The starting design is a 77-residue minibinder modelled against RelE, a bacterial addiction module toxin. Its first strand runs along a target loop, with further contacts from its second strand, first helix and loops.

Target sequence: MEQSTRFAKAKRRLPSRGQLTLDKEIKRLIENPLIGEMKVGALKGVRVLKFKLGSLQLLMAYMFNERRNVIELLDVGPHENFYRDLASYVQER

Starting design: MILEATLNEDGRATVELRPIGEPPEYTAELTEEQAVELLRRARKAFGLPDTGASVYADDPEALAEAVRRLVEEIRAQ

In silico complex, binder last:
């Protein structure tokens, strides 16, 4: 499991309940790295796992290198501007 | 209302139109190329940047009508 600086910062911005929920979702992801939906186009290669925190939907973006069996966590946050900001980030790294 | 596309394990794409956090109200299966084209045309129709991976719209009926029409046009090509 690898975690970007962007992901770490986004996680720290979540309330404590959100961080606990995210940790549970990360455990699910480790158990099945293909659980997230693969995106198309500019974000091809990126998978997104959606989960709820109360009434709020959060997105966890990651990549899974099947050859190396490595998960790289990229970002977490609400839907608003998530994909636009993620596409910019992926292009620049 | 959001239009999204998912690349399936078989190499085809599923497109979904849904309110955020809700089940889809419309789905269609397309080729990967068709799904990318759908997103591009939908973004253009709503004056959105060409770089996004999804389409958001404040007018869900307009988005839904546009998406259904675009899917039919793209499949006919």
């Amino acid at each position: 499991m690898e975690q970007s600086t962007r992901f770490a910062k986004a996680k720290r911005r979540l309330p404590s309940r959100g961080q606990l929920t995210l940790d549970k979702e990360i455990k699910r992801l480790i158990e099945n790295p293909l659980i997230g939906e693969m995106k198309v186009g500019a974000l091809k290669g990126v998978r997104v796992l959606k989960f709820k925190l109360g009434s709020l939907q959060l997105l966890m973006a990651y990549m899974f290198n099947e050859r190396r069996n490595v998960i790289e966590l990229l970002d977490v946050g609400p839907h608003e501007n998530f994909y636009r900001d993620l596409a910019s980030y992926v292009q620049e790294r | 209302m959001i239009l999204e596309a998912t690349l399936n394990e078989d190499g085809r794409a599923t497109v979904e139109l849904r309110p955020i956090g809700e089940p889809p109200e419309y789905t269609a299966e397309l080729t990967e190329e068709q799904a990318v084209e759908l997103l591009r045309r939908a973004r253009k129709a709503f004056g959105l940047p060409d770089t996004g991976a999804s389409v958001y719209a404040d007018d869900p009926e307009a988005l839904a009508e546009a998406v259904r029409r675009l899917v039919e046009e793209i499949r006919a090509q």

In the first strand, binder E4 forms salt bridges with target K39 and K50, while binder L7 pairs backbone to backbone with target M38. Binder E32 meets target K44, and binder A53 and S54 rest against target Y83. All structures and binding effects here are computed estimates, and only experiments could confirm them.

## Trial 1: L7Y

Q: What does L7Y do in the binder's first strand?

A: Predicted binding is much weaker. Leucine packs against target M38 and shares a backbone hydrogen bond with it, but the tyrosine variant finds no reliable pose. The larger, polar-tipped ring may not fit there.

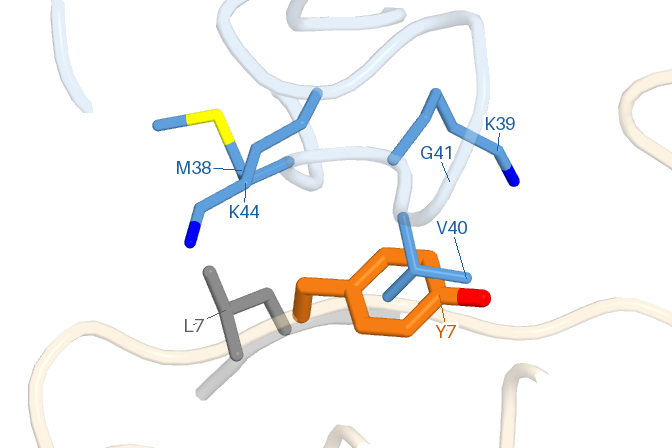
L7Y overlaid on the earlier pose near target M38, K39, V40, G41 and K44, with the old side chain gray, the new one orange and target residues blue. Here and below, any dashes link polar atoms that lie close in one sampled model; the discussion ignores those that don't recur across predictions.

## Trial 2: T6V

Q: How does T6V, one position earlier, fare?

A: Predicted binding is essentially unchanged. Valine keeps threonine's packing against target E37 but cannot hydrogen-bond to it, and binder A5 loses its backbone hydrogen bond to target K39. The hydroxyl seems dispensable. The starting design stays.

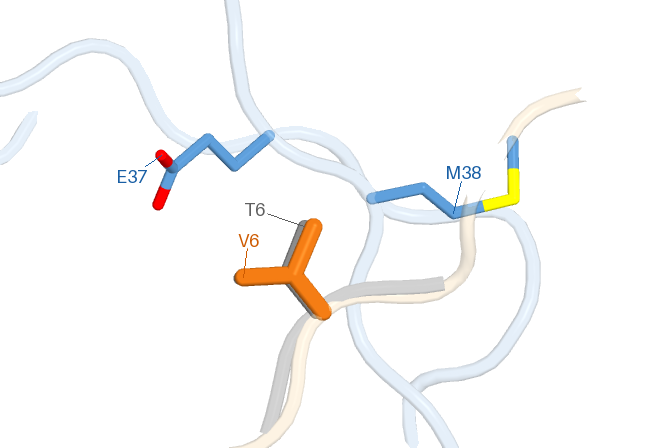
T6V beside target E37 and M38.

## Trial 3: E4G/R18N/E32F

Q: What follows from E4G/R18N/E32F, spanning the first two strands and first helix?

A: The modelled interaction gets much weaker, and no dependable pose emerges. The replacements remove binder R18's like-charge approach to target K50, but also the acids that pair with target K39, K50 and K44. Losing those salt bridges is a plausible cause, though no single replacement can be blamed.

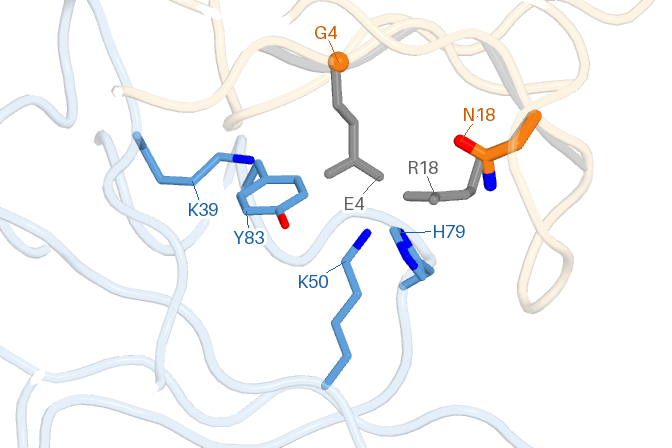
E4G and R18N overlaid on the earlier pose near target K39, K50, H79 and Y83.

## Trial 4: T6I

Q: What about T6I in the first strand?

A: Predicted binding is stronger, and this becomes the best design so far. Isoleucine gives up the hydrogen bond to target E37 but still packs there. Being larger than valine, it may cover more of the glutamate's hydrocarbon stem. The gain comes even though binder E4 and A5 lose hydrogen bonds to target Y83 and K39, and E4 now lies near the like-charged target E37.

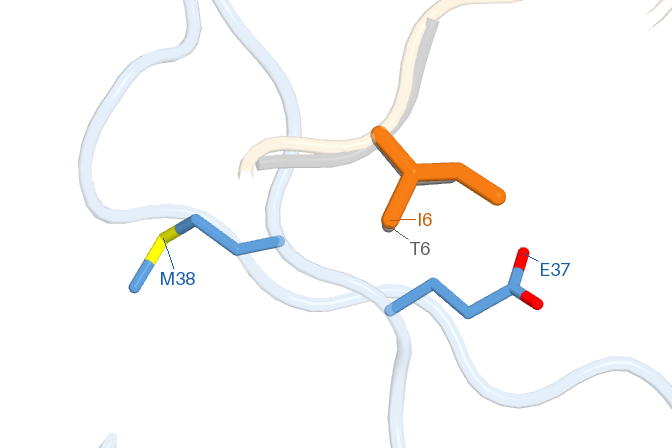
T6I beside target E37 and M38.

## Trial 5: L7V

Q: How does the first strand respond to L7V?

A: Predicted binding becomes much weaker. In the best design so far, leucine touches target M38 and K44; with valine, the complex cannot be placed with confidence. The shorter side chain may fail to reach these partners.

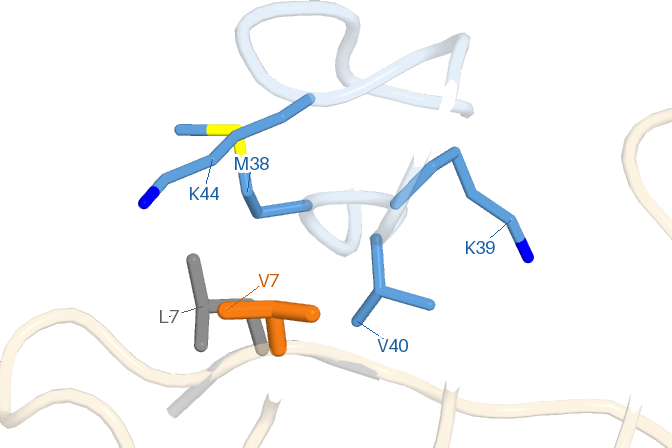
L7V overlaid on the earlier pose near target M38, K39, V40 and K44.

## Trial 6: A53Q

Q: What does A53Q do in a binder loop?

A: The modelled interaction stays about the same. Glutamine retains alanine's packing on target L43 and Y83 and adds a hydrogen bond to the backbone of target V40. Binder E4 no longer sits close to target E37, but binder I20 leaves target H79, so gains and losses may cancel. The replacement is not kept here.

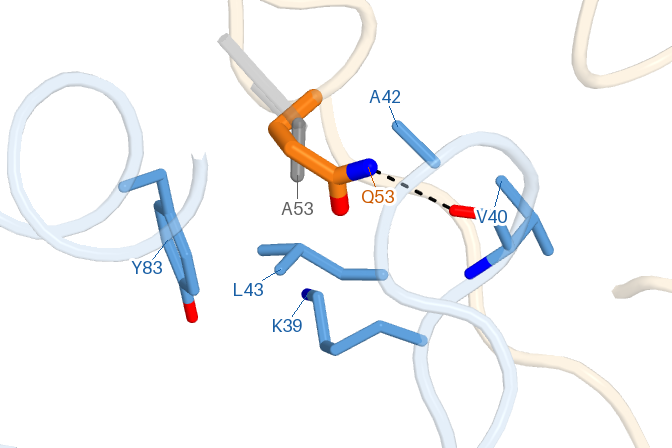
A53Q among target K39, V40, A42, L43 and Y83.

## Trial 7: L7I

Q: And L7I, which swaps leucine for its isomer?

A: Predicted binding is much weaker, with no trustworthy pose. Isoleucine matches leucine in size but, like valine, branches next to the backbone. Together with the tyrosine result, this suggests that the site by target M38 and K44 selects for shape as well as greasiness.

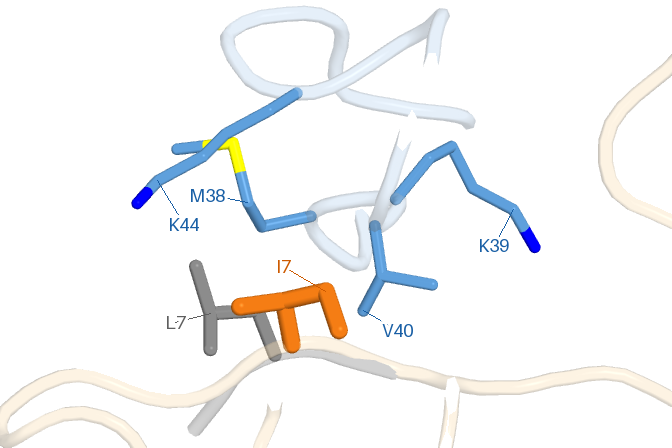
L7I overlaid on the earlier pose near target M38, K39, V40 and K44.

## Trial 8: E4Q

Q: What happens with E4Q in the first strand?

A: The modelled interaction gets much weaker, and its pose becomes uncertain. Glutamine has nearly glutamate's shape but no charge, so it cannot form the salt bridges to target K39 and K50. That attraction apparently outweighs any repulsion from target E37.

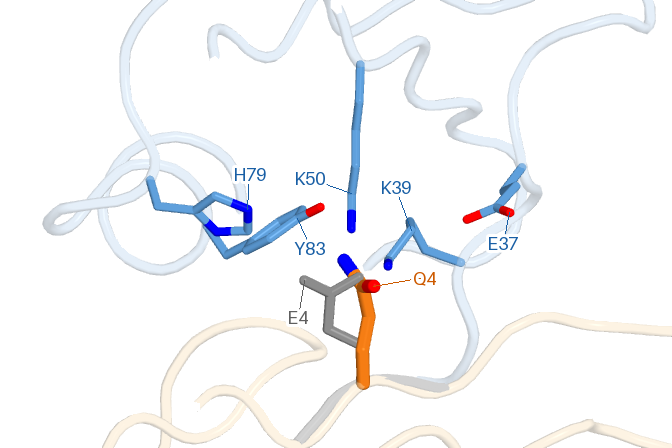
E4Q overlaid on the earlier pose near target E37, K39, K50, H79 and Y83.

## Trial 9: R18M/A53Q/V71I

Q: How does R18M/A53Q/V71I fare, changing the second strand, a loop and the second helix?

A: Predicted binding is stronger, and all three replacements carry forward. Methionine removes a positive charge near target K50 and only grazes that lysine. Binder Q53 again bonds to the target V40 backbone and packs on target L43 and Y83, now adding K39. Binder A5 regains its bond to target K39, while position 71 makes no lasting contact before or after.

Since A53Q alone changes little, relief of charge repulsion is a reasonable guess, but the credit belongs to the combination.

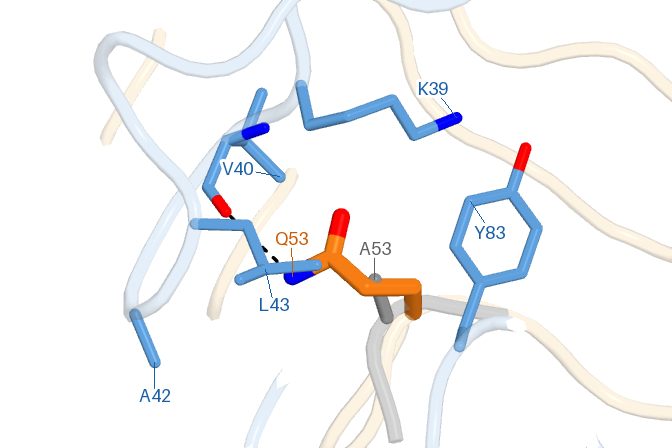
A53Q among target K39, V40, A42, L43 and Y83.

## Trial 10: G21Y

Q: What does G21Y do in the loop after the second strand?

A: Predicted binding is weaker. Glycine's backbone hydrogen-bonds to target K52; tyrosine loses that bond and lies against target L56 and Q57 instead. Glycine may permit a backbone shape or close approach that the ring prevents, so it stays.

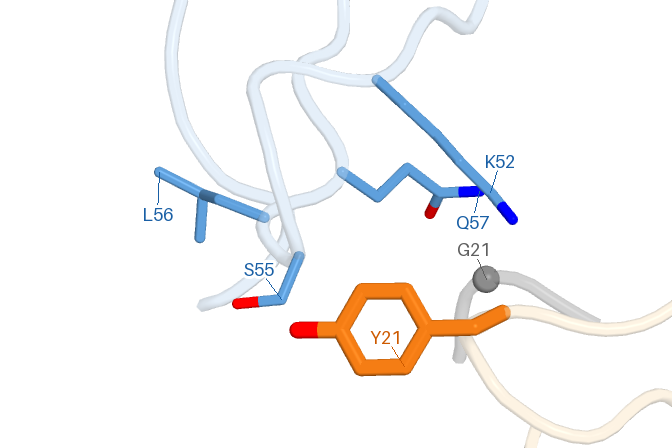
G21Y near target K52, S55, L56 and Q57.

## Trial 11: I6T

Q: What comes of I6T, restoring the original first-strand residue?

A: The modelled interaction gets weaker. Threonine recovers the hydrogen bond to target E37, while binder Q53 loses touch with target K39. Nonpolar bulk again seems worth more here than the hydroxyl, and isoleucine remains.

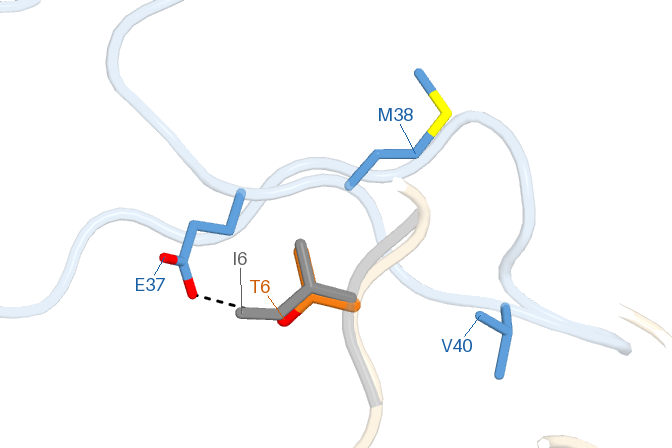
I6T beside target E37, M38 and V40.

## Trial 12: E9W

Q: How does E9W fare in the loop after the first strand?

A: Predicted binding is much weaker. In the best design so far, this glutamate forms a salt bridge with target R47, whereas the tryptophan variant has no reliable pose. Lost charge, added bulk or both could be responsible.

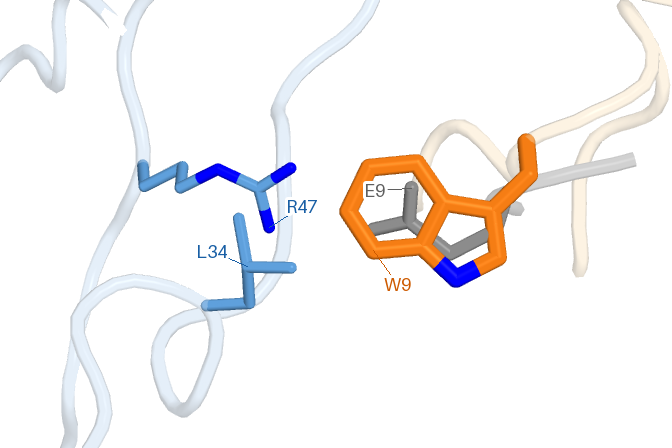
E9W overlaid on the earlier pose near target L34 and R47.

## Trial 13: E4S/V36Q/Q53L

Q: What follows from E4S/V36Q/Q53L, in the first strand, first helix and a loop?

A: The modelled interaction gets much weaker, leaving no convincing pose. Serine cannot form salt bridges with target K39 and K50, glutamine puts a polar group where valine packs on target V40, and leucine cannot hydrogen-bond to that residue's backbone. Given E4Q, losing the acid may be enough, but this trial cannot separate the effects.

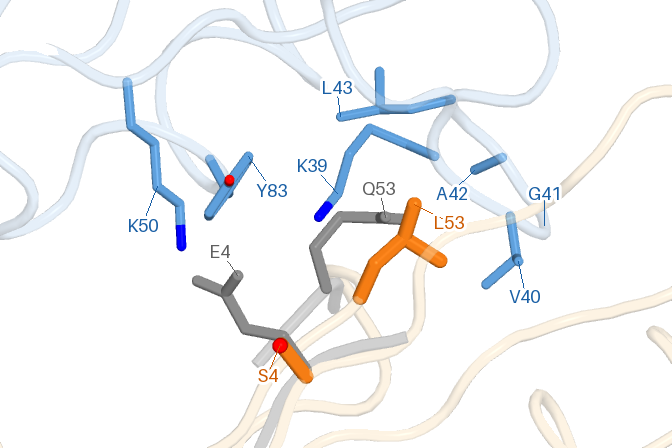
Q53L and E4S overlaid on the earlier pose near target K39, V40, G41, A42, L43, K50 and Y83.

## Trial 14: I6F

Q: What does I6F do in the first strand?

A: Predicted binding holds about level. Phenylalanine packs on target E37 as isoleucine does, though binder L7 loses contact with target K44. The position appears to have room for a ring without profiting from it, so isoleucine stays.

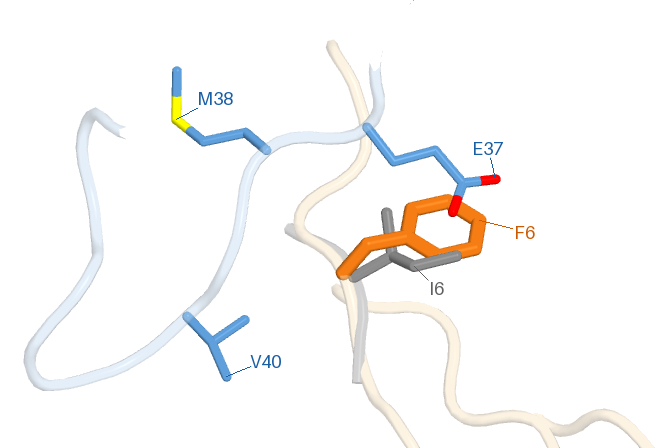
I6F beside target E37, M38 and V40.

## Trial 15: R43A

Q: What about R43A in the binder's first helix?

A: Predicted binding is stronger, and the replacement is kept. Neither side chain touches the target consistently. Elsewhere, binder S54 comes to rest on target Y83 and binder Q53 leaves target K39. These contacts do not clearly explain the gain; removing a positive charge might help against a lysine-rich surface.

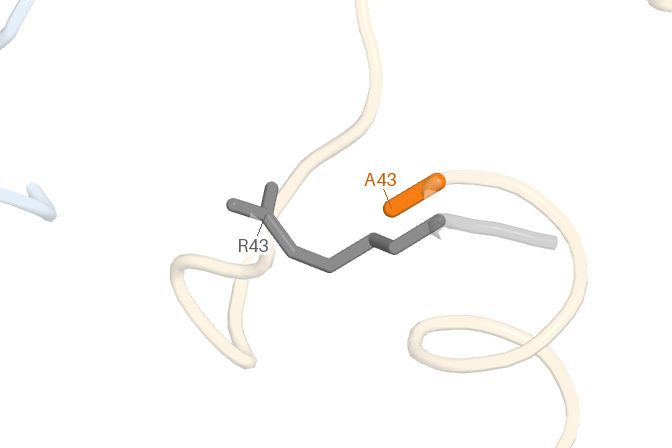
R43A, with no target residue close enough to be drawn.

## Trial 16: S54A

Q: How does S54A fare in the loop carrying binder Q53?

A: The modelled interaction gets stronger, giving a new best design so far. Both residues pack on target Y83, whose ring may prefer a plain methyl to a hydroxyl-bearing neighbour. The wider interface also shifts, which may contribute. Binder Y56 now packs against and hydrogen-bonds to target H79 as binder I2 and E4 leave it. Binder G21 gains a backbone bond to target Q57, while binder A5 loses its bond to target K39.

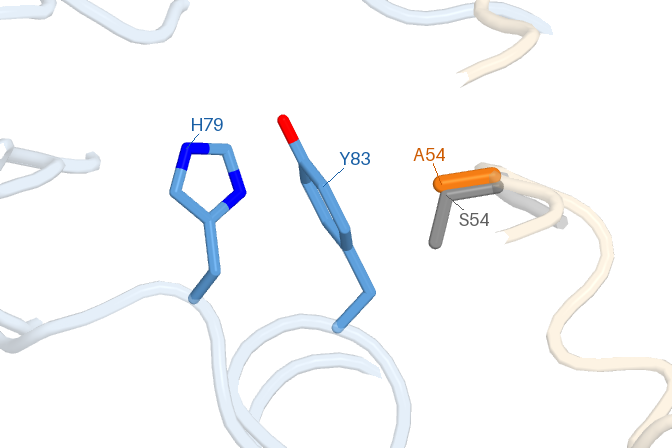
S54A near target H79 and Y83.

## Trial 17: E16P

Q: What does E16P do in the second strand?

A: Predicted binding is about the same, and the replacement is not kept. Proline removes an acid near target E37 and makes no lasting contact itself. Binder E4 now lies close to that target glutamate, so one repulsion may simply replace another.

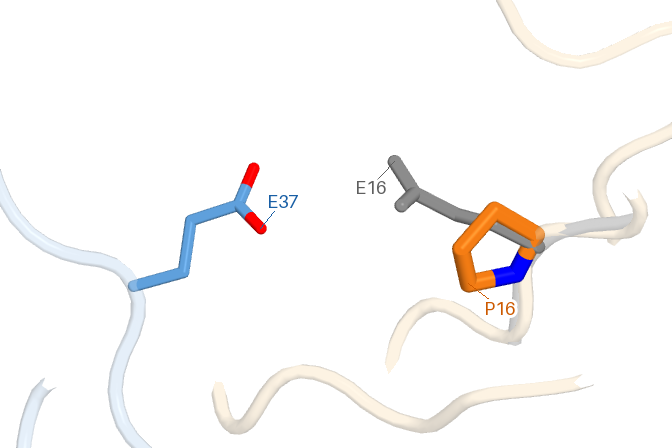
E16P near target E37.

## What the target wants

The best design overall comes from trial 16 and carries T6I/R18M/R43A/A53Q/S54A/V71I. Its predicted binding is much stronger than the starting design's, and its interface is modelled with confidence.

Final design: MILEAILNEDGRATVELMPIGEPPEYTAELTEEQAVELLRRAAKAFGLPDTGQAVYADDPEALAEAVRRLIEEIRAQ

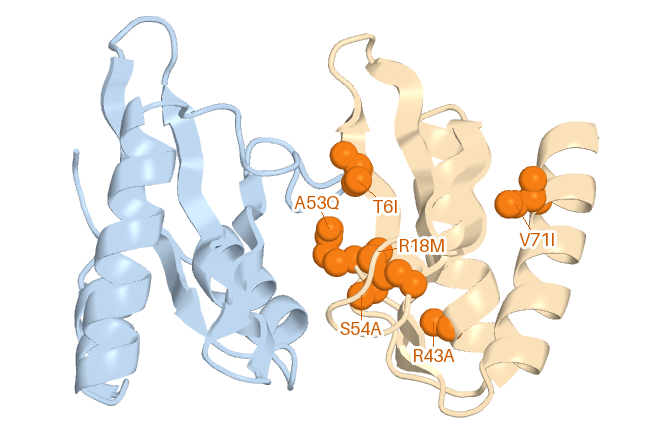
The whole final complex, with the target pale blue, the binder pale orange and side chains that differ from the start as orange spheres.

The predictions favor a first strand anchored by glutamate at binder position 4, facing target K39 and K50, and leucine at 7, against target M38 and K44. Between them, binder position 6 suits a sizeable nonpolar residue, isoleucine or phenylalanine, on target E37.

They also favor glycine at binder position 21, by target K52 and Q57, and alanine at 54, against target Y83. Binder E32, V36, Q53 and Y56 add contacts with target K44, V40, L43 and H79, though none is shown to be essential alone. Replacing arginine at binder position 43 helps in the models, and doing so at 18 may help too.

The changes to avoid, on these predictions, are neutralizing binder E4, reshaping L7, enlarging G21 and putting tryptophan in place of E9.